# Side-chain replacements in a minibinder against a Clp R domain-containing protein

A binder to a largely hydrophobic helical surface must cover its nonpolar side chains while accommodating the charged and polar groups around them. The site considered here, on a Clp R domain-containing protein from Sphingomonas, poses this problem to an 83-residue minibinder. None of these binders has been made or assayed; all structures and binding effects are computed.

Target sequence: MADAATQTRQREIATEHLLFKLMEYVEARHAGLLDFMEQSLDHLGDPATDATKNDEAVRQIARGMIVGARKQRVN

Starting binder: SSERRRFFIIFARLIFEFLSKLLKENPEEAEEIQAVQSLVKDFLKANFLTPEEAEELDRKYDAAPPEDLEAVFKAAVRKALNN

The predicted pose of the binder on its target:
């Protein structure tokens, strides 16, 4: 029952999870990644070539992932 | 979606940029930092590059000195964003 749309969604979920784990891994070993990424949110890529530079939806996704990564850290 | 794909690629680039900064600031940890850079490279390769682009990235990455890895990775990011 896995059609093309379902497989695409599954890949996106897996990709998001993998990215989240990379962020957590890096932050745990070298503190400061999440702060660096948060400070970079206004310029998520090269402004001349990056279609997402003014995309509030992309910024919302980014903030959510950063918040999630911060919660995984023990305080 | 196209926006989510671009988000993933851009965040991989940001992680790699952070690691490149750390490498310059912490040469004593270079082996560990470069191992993590390689994990980020594998993430981009597996999810956002064609097989041909992935092979080219591996060749360039393996041949490049550590100070050039950021430029090699950013070139691959540009290819991924254009796919």
């Amino acid at each position: 029952m896995a059609d093309a749309a379902t497989q695409t969604r599954q890949r996106e979920i897996a990709t998001e999870h993998l990215l989240f784990k990379l962020m957590e891994y890096v932050e745990a070993r070298h503190a400061g990644l999440l702060d660096f990424m948060e400070q970079s949110l206004d310029h998520l890529g090269d402004p001349a070539t990056d279609a997402t530079k003014n995309d509030e939806a992309v910024r919302q996704i980014a903030r959510g992932m950063i918040v999630g990564a911060r919660k995984q850290r023990v305080n | 979606s196209s926006e989510r794909r671009r988000f993933f690629i851009i965040f991989a680039r940001l992680i790699f940029e952070f690691l490149s900064k750390l490498l310059k600031e912490n040469p004593e940890e270079a082996e560990e930092i470069q191992a993590v850079q390689s994990l980020v490279k594998d993430f981009l390769k597996a999810n956002f590059l064609t097989p041909e682009e992935a092979e080219e990235l591996d060749r360039k990455y393996d041949a490049a000195p550590p100070e050039d890895l950021e430029a090699v990775f950013k070139a691959a990011v540009r290819k991924a964003l254009n796919n």

The binder's first helix lays Phe7, Phe11, Leu14, Ile15 and Phe18 across the site, while its second helix meets the target from Thr15 to Arg29. Each trial modifies the template, meaning the best design so far, and is compared with it.

## Valine 36 to aspartate

Replacing valine 36 with aspartate, in the second helix, gives a far better predicted binder. Valine rests against the target's Tyr25, whereas aspartate forms a salt bridge with Arg29 and a hydrogen bond to His30. A carboxylate plausibly suits this polar edge better than a hydrocarbon does.

Elsewhere, binder Ile15 gains target Leu22 and Val26, and binder Leu19 reaches His30. Binder Ile10 leaves target Leu44, and Glu32 loses its own bridge to Arg29. The Asp36 variant becomes the template.

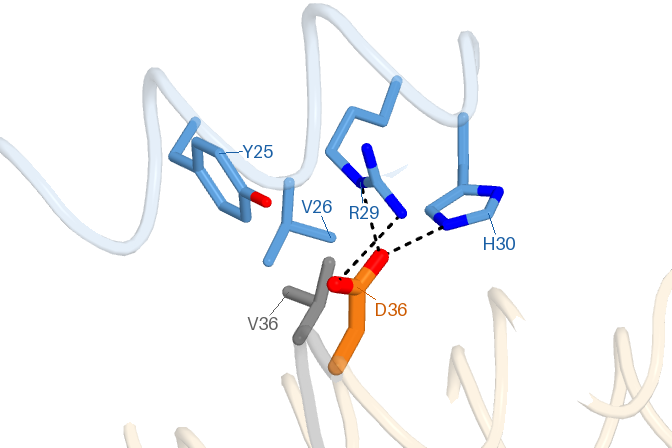
Valine 36 to aspartate, with the old side chain in gray, the new one in orange and target Tyr25, Val26, Arg29 and His30 in blue. Each close-up shows one of several predicted models, with close polar atoms joined by dashes; the description keeps to bonds found in a majority of the models.

## Glutamate 3 to proline

Changing glutamate 3 to proline leaves predicted affinity about the same. Glutamate only grazes target Val58, and proline makes no lasting contact, while binder Arg4 comes near the like-charged target Arg9. Proline is often tolerated in a helix's first turn, which may apply here. The template stands.

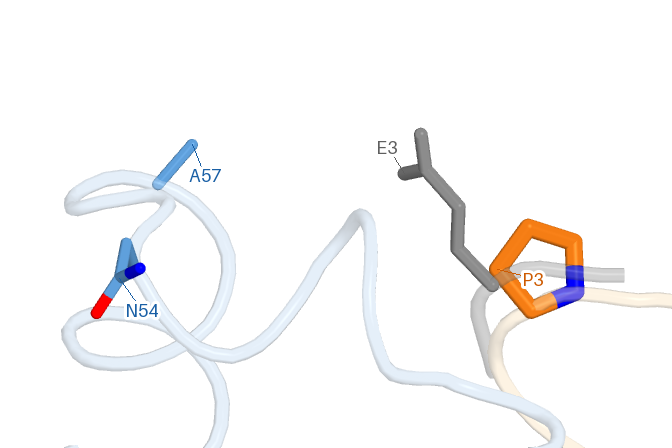
Glutamate 3 to proline, with target Asn54 and Ala57.

## Phenylalanine 43 to tyrosine and asparagine 47 to histidine

Together, phenylalanine 43 to tyrosine and asparagine 47 to histidine come out level in the prediction. Both lie in the second helix. Tyrosine keeps the ring's contacts with target Thr15, Leu18, Leu19 and Leu22 and adds a hydrogen bond to the Thr15 backbone, while histidine preserves asparagine's bond to Thr15. The added bond may only repay the cost of removing water from the hydroxyl. Neither replacement is kept.

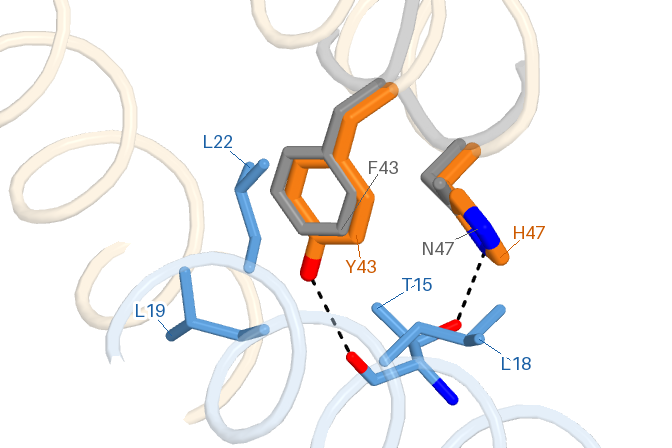
Phenylalanine 43 to tyrosine and asparagine 47 to histidine, with target Thr15, Leu18, Leu19 and Leu22.

## Glutamates 3 and 32 to glutamine

Converting glutamates 3 and 32 to glutamine has little effect on computed binding. Gln3 sits more fully against target Val58, while position 32, in the second helix, only brushes Arg29 in either form. Neither negative charge appears important in this template, which is retained.

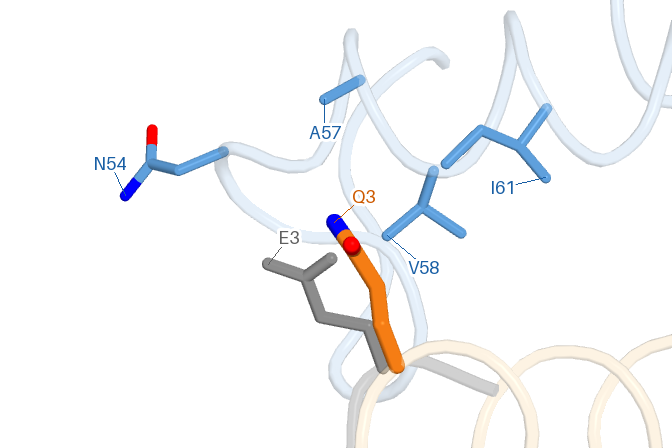
Glutamate 3 to glutamine, with target Asn54, Ala57, Val58 and Ile61.

## Phenylalanine 18 to leucine and aspartate 36 to leucine

With phenylalanine 18 and aspartate 36 both changed to leucine, predicted affinity is far lower. In the template, the ring lies among target Val26, His30, Gly32, Leu33 and Phe36, and the carboxylate engages Arg29 and His30. The variant cannot be placed reliably on the target, so its contacts are unknown. Losing aromatic surface and a salt bridge together may loosen this end of the interface, but their shares cannot be separated. The pair is discarded.

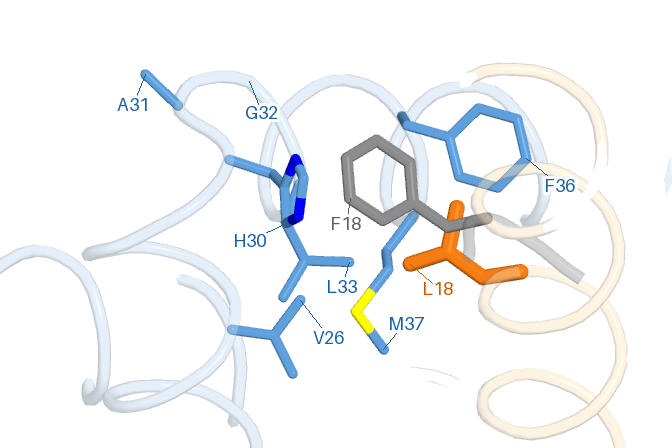
Phenylalanine 18 to leucine, with target Val26, His30, Gly32, Leu33 and Phe36.

## Phenylalanine 8 to methionine

Phenylalanine 8 to methionine, in the first helix, is expected neither to help nor to hurt. Both side chains touch target Thr15, Glu16 and Leu19, suggesting that a flexible nonpolar chain can stand in for the ring. The template keeps Phe8.

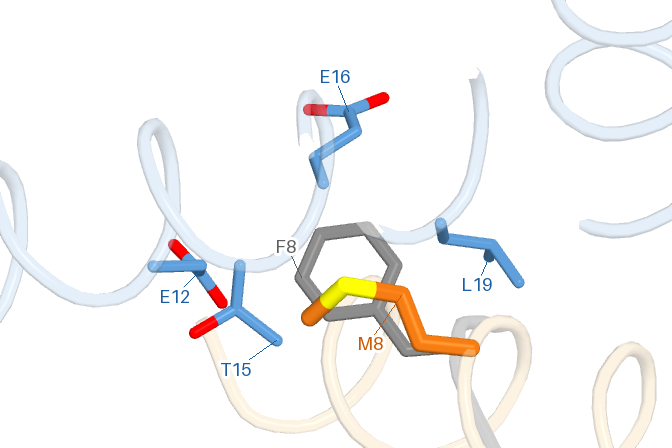
Phenylalanine 8 to methionine, with target Glu12, Thr15, Glu16 and Leu19.

## Phenylalanine 7 to alanine and phenylalanine 11 to leucine

The combination of phenylalanine 7 to alanine and phenylalanine 11 to leucine comes out ahead in the prediction. Ala7 retains target Val58, Ile61 and Ala62 but loses Met65. Leu11 retains target Leu19, Met37, Ala62, Met65 and Ile66 but loses Met23.

Nearby, binder Arg4, Arg6 and Leu14 gain contacts with target Ile61, Val58 and Leu41, respectively. Smaller side chains may let the first helix settle more snugly, although neither replacement can be credited alone. Both join Asp36 in the template.

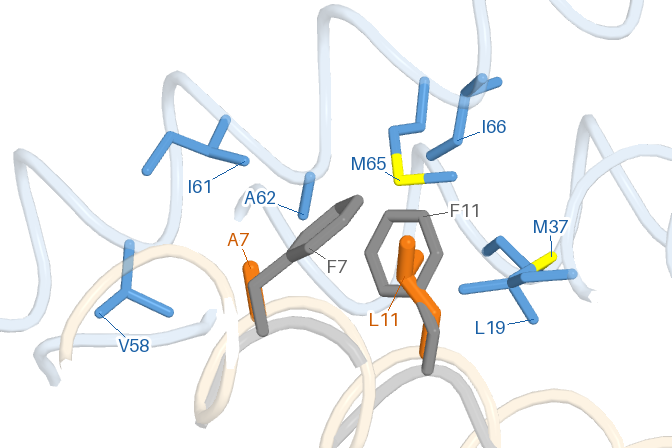
Phenylalanine 7 to alanine and phenylalanine 11 to leucine, with target Leu19, Met37, Val58, Ile61, Ala62, Met65 and Ile66.

## Arginine 6 to asparagine and glutamate 32 to aspartate

Computed binding holds steady when arginine 6 becomes asparagine and glutamate 32 becomes aspartate. Asn6 still meets target Val58. Glu32 bridges to target Arg29 again in the current template, and the shorter aspartate scarcely reaches it. That bridge may be dispensable because Asp36 also pairs with Arg29. The template is unchanged.

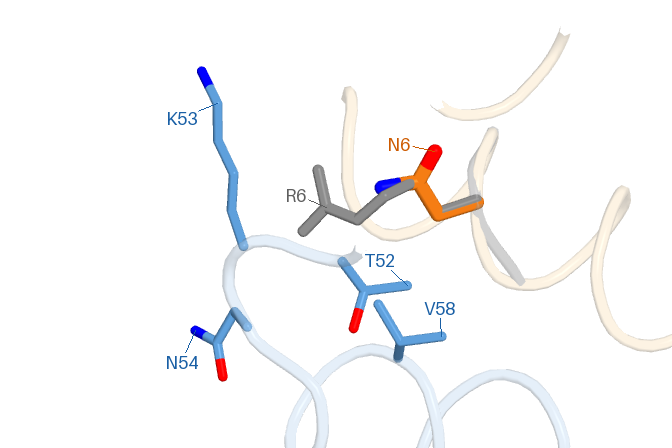
Arginine 6 to asparagine, with target Thr52, Lys53, Asn54 and Val58.

## Phenylalanine 8 to isoleucine and isoleucine 15 to tryptophan

Changing phenylalanine 8 to isoleucine and isoleucine 15 to tryptophan yields a much poorer predicted binder. Ile8 keeps the ring's partners, and binder Ala7 gains target Met65. Trp15 adds target Leu19 to the existing Leu22, Val26, Leu33 and Met37 contacts.

Farther along, however, binder Phe18 loses target Val26, and binder Leu19 loses both Val26 and His30. The bulky indole may wedge this part of the helix away from the target, though the trial does not isolate it. Both replacements are dropped.

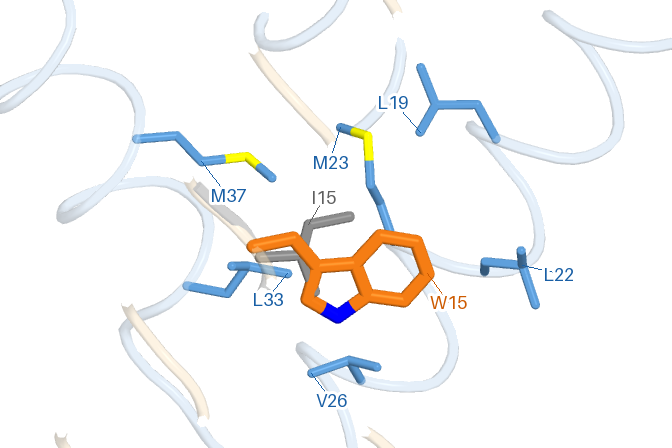
Isoleucine 15 to tryptophan, with target Leu19, Leu22, Met23, Val26, Leu33 and Met37.

## Phenylalanine 8 to threonine and leucine 22 to glutamine

Phenylalanine 8 to threonine with leucine 22 to glutamine makes little difference to predicted affinity. Thr8 keeps target Leu19 but gives up Thr15, Glu16 and Met65, the last of which binder Ala7 picks up. Gln22 only skims target His30, where leucine sits more firmly. The lost contacts seem to contribute little, and the template stays.

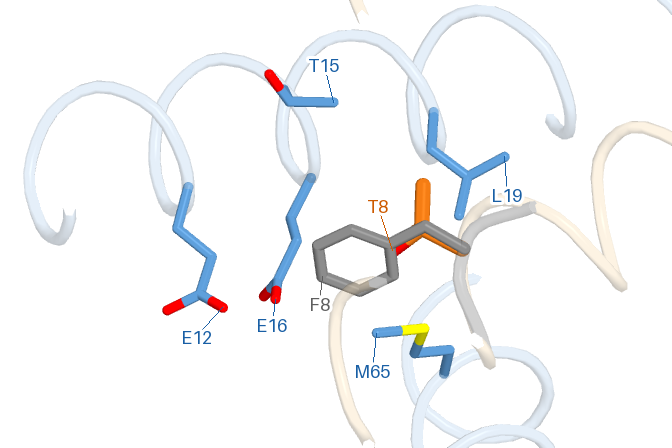
Phenylalanine 8 to threonine, with target Glu12, Thr15, Glu16, Leu19 and Met65.

## Glutamate 3 to valine

Replacing glutamate 3 with valine gives a comparable predicted binder. Valine adds target Asn54 and Ile61 to the Ala57 and Val58 that glutamate now touches, while binder Ala7 loses Ala62. Wider contact at the helix tip brings no evident benefit, and valine is not adopted.

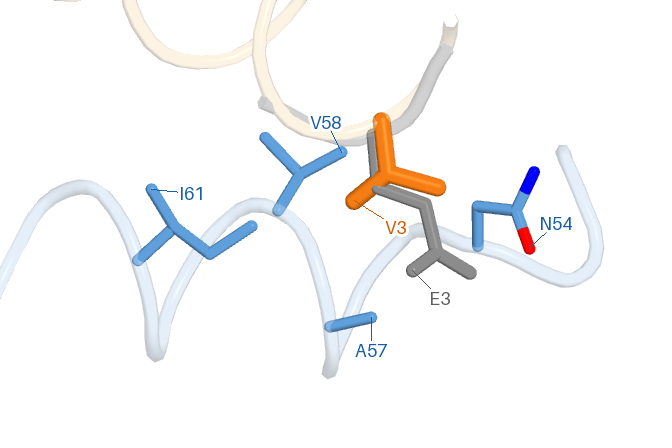
Glutamate 3 to valine, with target Asn54, Ala57, Val58 and Ile61.

## Phenylalanine 8 to methionine and asparagine 47 to alanine

The prediction is essentially unmoved by phenylalanine 8 to methionine with asparagine 47 to alanine. Met8 adds target Glu12, and Ala47 touches Thr15 without asparagine's hydrogen bond. Binder Leu11 and Ile15 both lose target Met37. The bond to Thr15 appears inessential, perhaps because water can replace it. The template remains as it is.

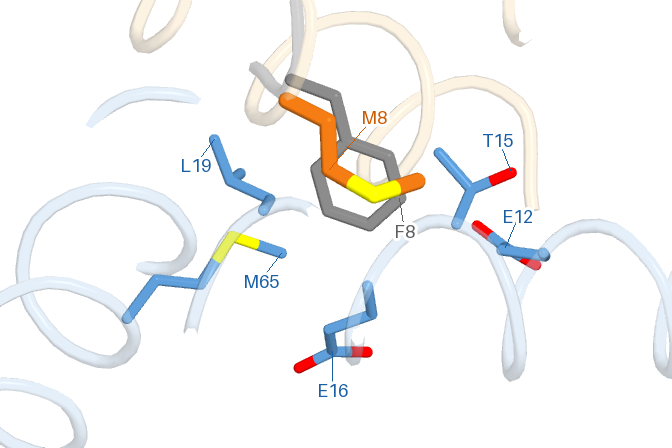
Phenylalanine 8 to methionine, with target Glu12, Thr15, Glu16, Leu19 and Met65.

## Leucine 19 to methionine

Changing the binder's leucine 19 to methionine leaves computed binding about where it is. Methionine keeps target His30 but loses Val26. Meanwhile, binder Arg6 reaches target Lys53, and Asp36 gains a hydrogen bond to Tyr25. These shifts may offset one another, and leucine stays.

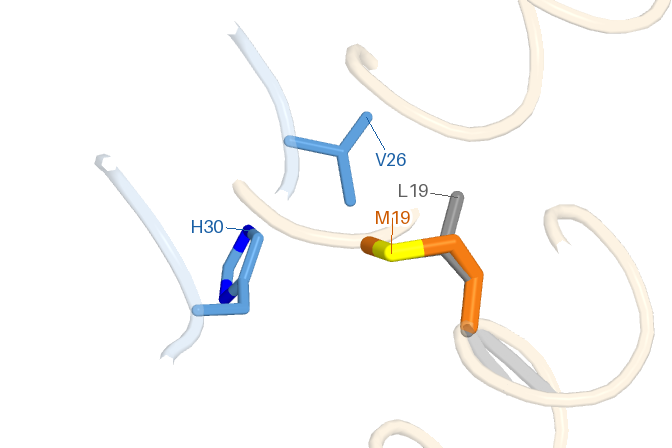
Leucine 19 to methionine, with target Val26 and His30.

## Glutamate 3 to serine

Glutamate 3 to serine roughly ties with the template in the prediction. Glutamate lies against target Ala57 and Val58, whereas serine makes only glancing contact with these and Ile61. Like the other replacements here, it suggests a peripheral position, and it is not carried forward.

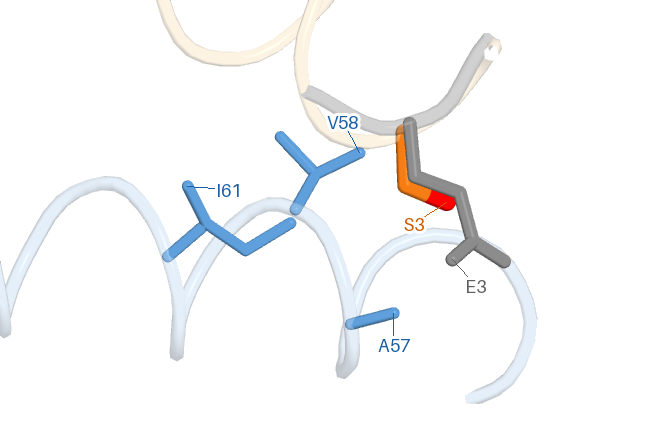
Glutamate 3 to serine, with target Ala57, Val58 and Ile61.

## Arginine 6 to lysine and phenylalanine 8 to methionine

Predicted affinity is similar after changing arginine 6 to lysine and phenylalanine 8 to methionine. Lys6 preserves the positive charge and the contact with target Val58, and Met8 keeps the ring's partners. Binder Arg4 and Ala7 gain target Met65, and Ile15 gains Met23. The contacts do not explain why these additions bring no advantage. The template is retained.

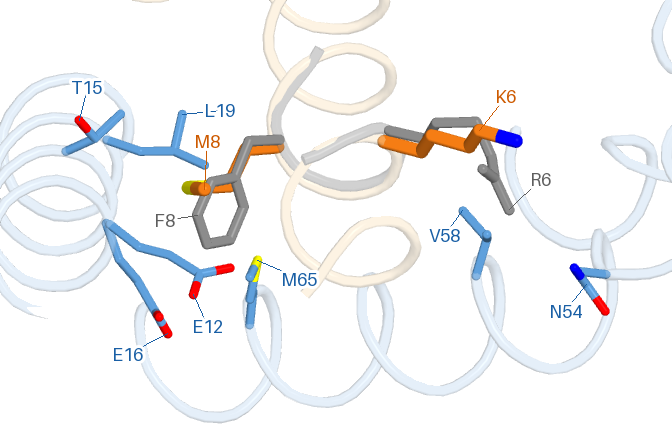
Arginine 6 to lysine and phenylalanine 8 to methionine, with target Thr15, Glu16, Leu19, Val58 and Met65.

## Leucine 11 to methionine

Leucine 11 to methionine is expected to be neutral. Methionine exchanges target Ile66 for Met23 while keeping Leu19, Met37, Ala62 and Met65, and binder Ala7 loses Ala62. This hydrophobic pocket seems to accept either medium-sized side chain, and Leu11 remains.

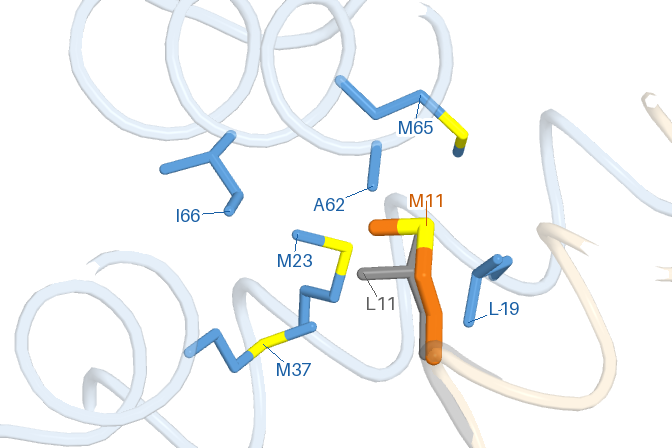
Leucine 11 to methionine, with target Leu19, Met23, Met37, Ala62, Met65 and Ile66.

## The resulting design and the target's preferences

The best design of the series carries valine 36 to aspartate, phenylalanine 7 to alanine and phenylalanine 11 to leucine. It is a far better predicted binder than the start, and its interface is modelled with confidence.

Final binder: SSERRRAFIILARLIFEFLSKLLKENPEEAEEIQADQSLVKDFLKANFLTPEEAEELDRKYDAAPPEDLEAVFKAAVRKALNN

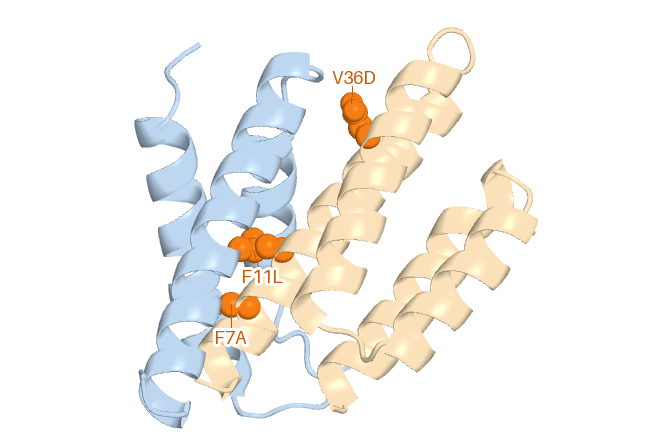
The whole final complex, with the target in pale blue, the binder in pale orange and the side chains that differ from the start as orange spheres.

The predictions favor a nonpolar first-helix face with carefully sized side chains. Alanine at position 7, facing target Val58, Ile61 and Ala62, works in combination with leucine or methionine at position 11. Leu14, Ile15 and Phe18 continue this face across target Val26, Leu33, Phe36 and Met37. On the second helix, the predictions favor aspartate at position 36 beside target Arg29 and His30, and accept phenylalanine or tyrosine at position 43 over target Leu18, Leu19 and Leu22.

Binder positions 3, 6, 8, 19, 22, 32 and 47 each tolerate some variation without predicted gain. The changes to avoid, with the caution that each comes from a paired trial, are tryptophan at position 15 and the joint loss of Phe18 and Asp36. Overall, the predictions favor a hydrophobic helix that fits without excess bulk, flanked by a carboxylate at the target's basic edge.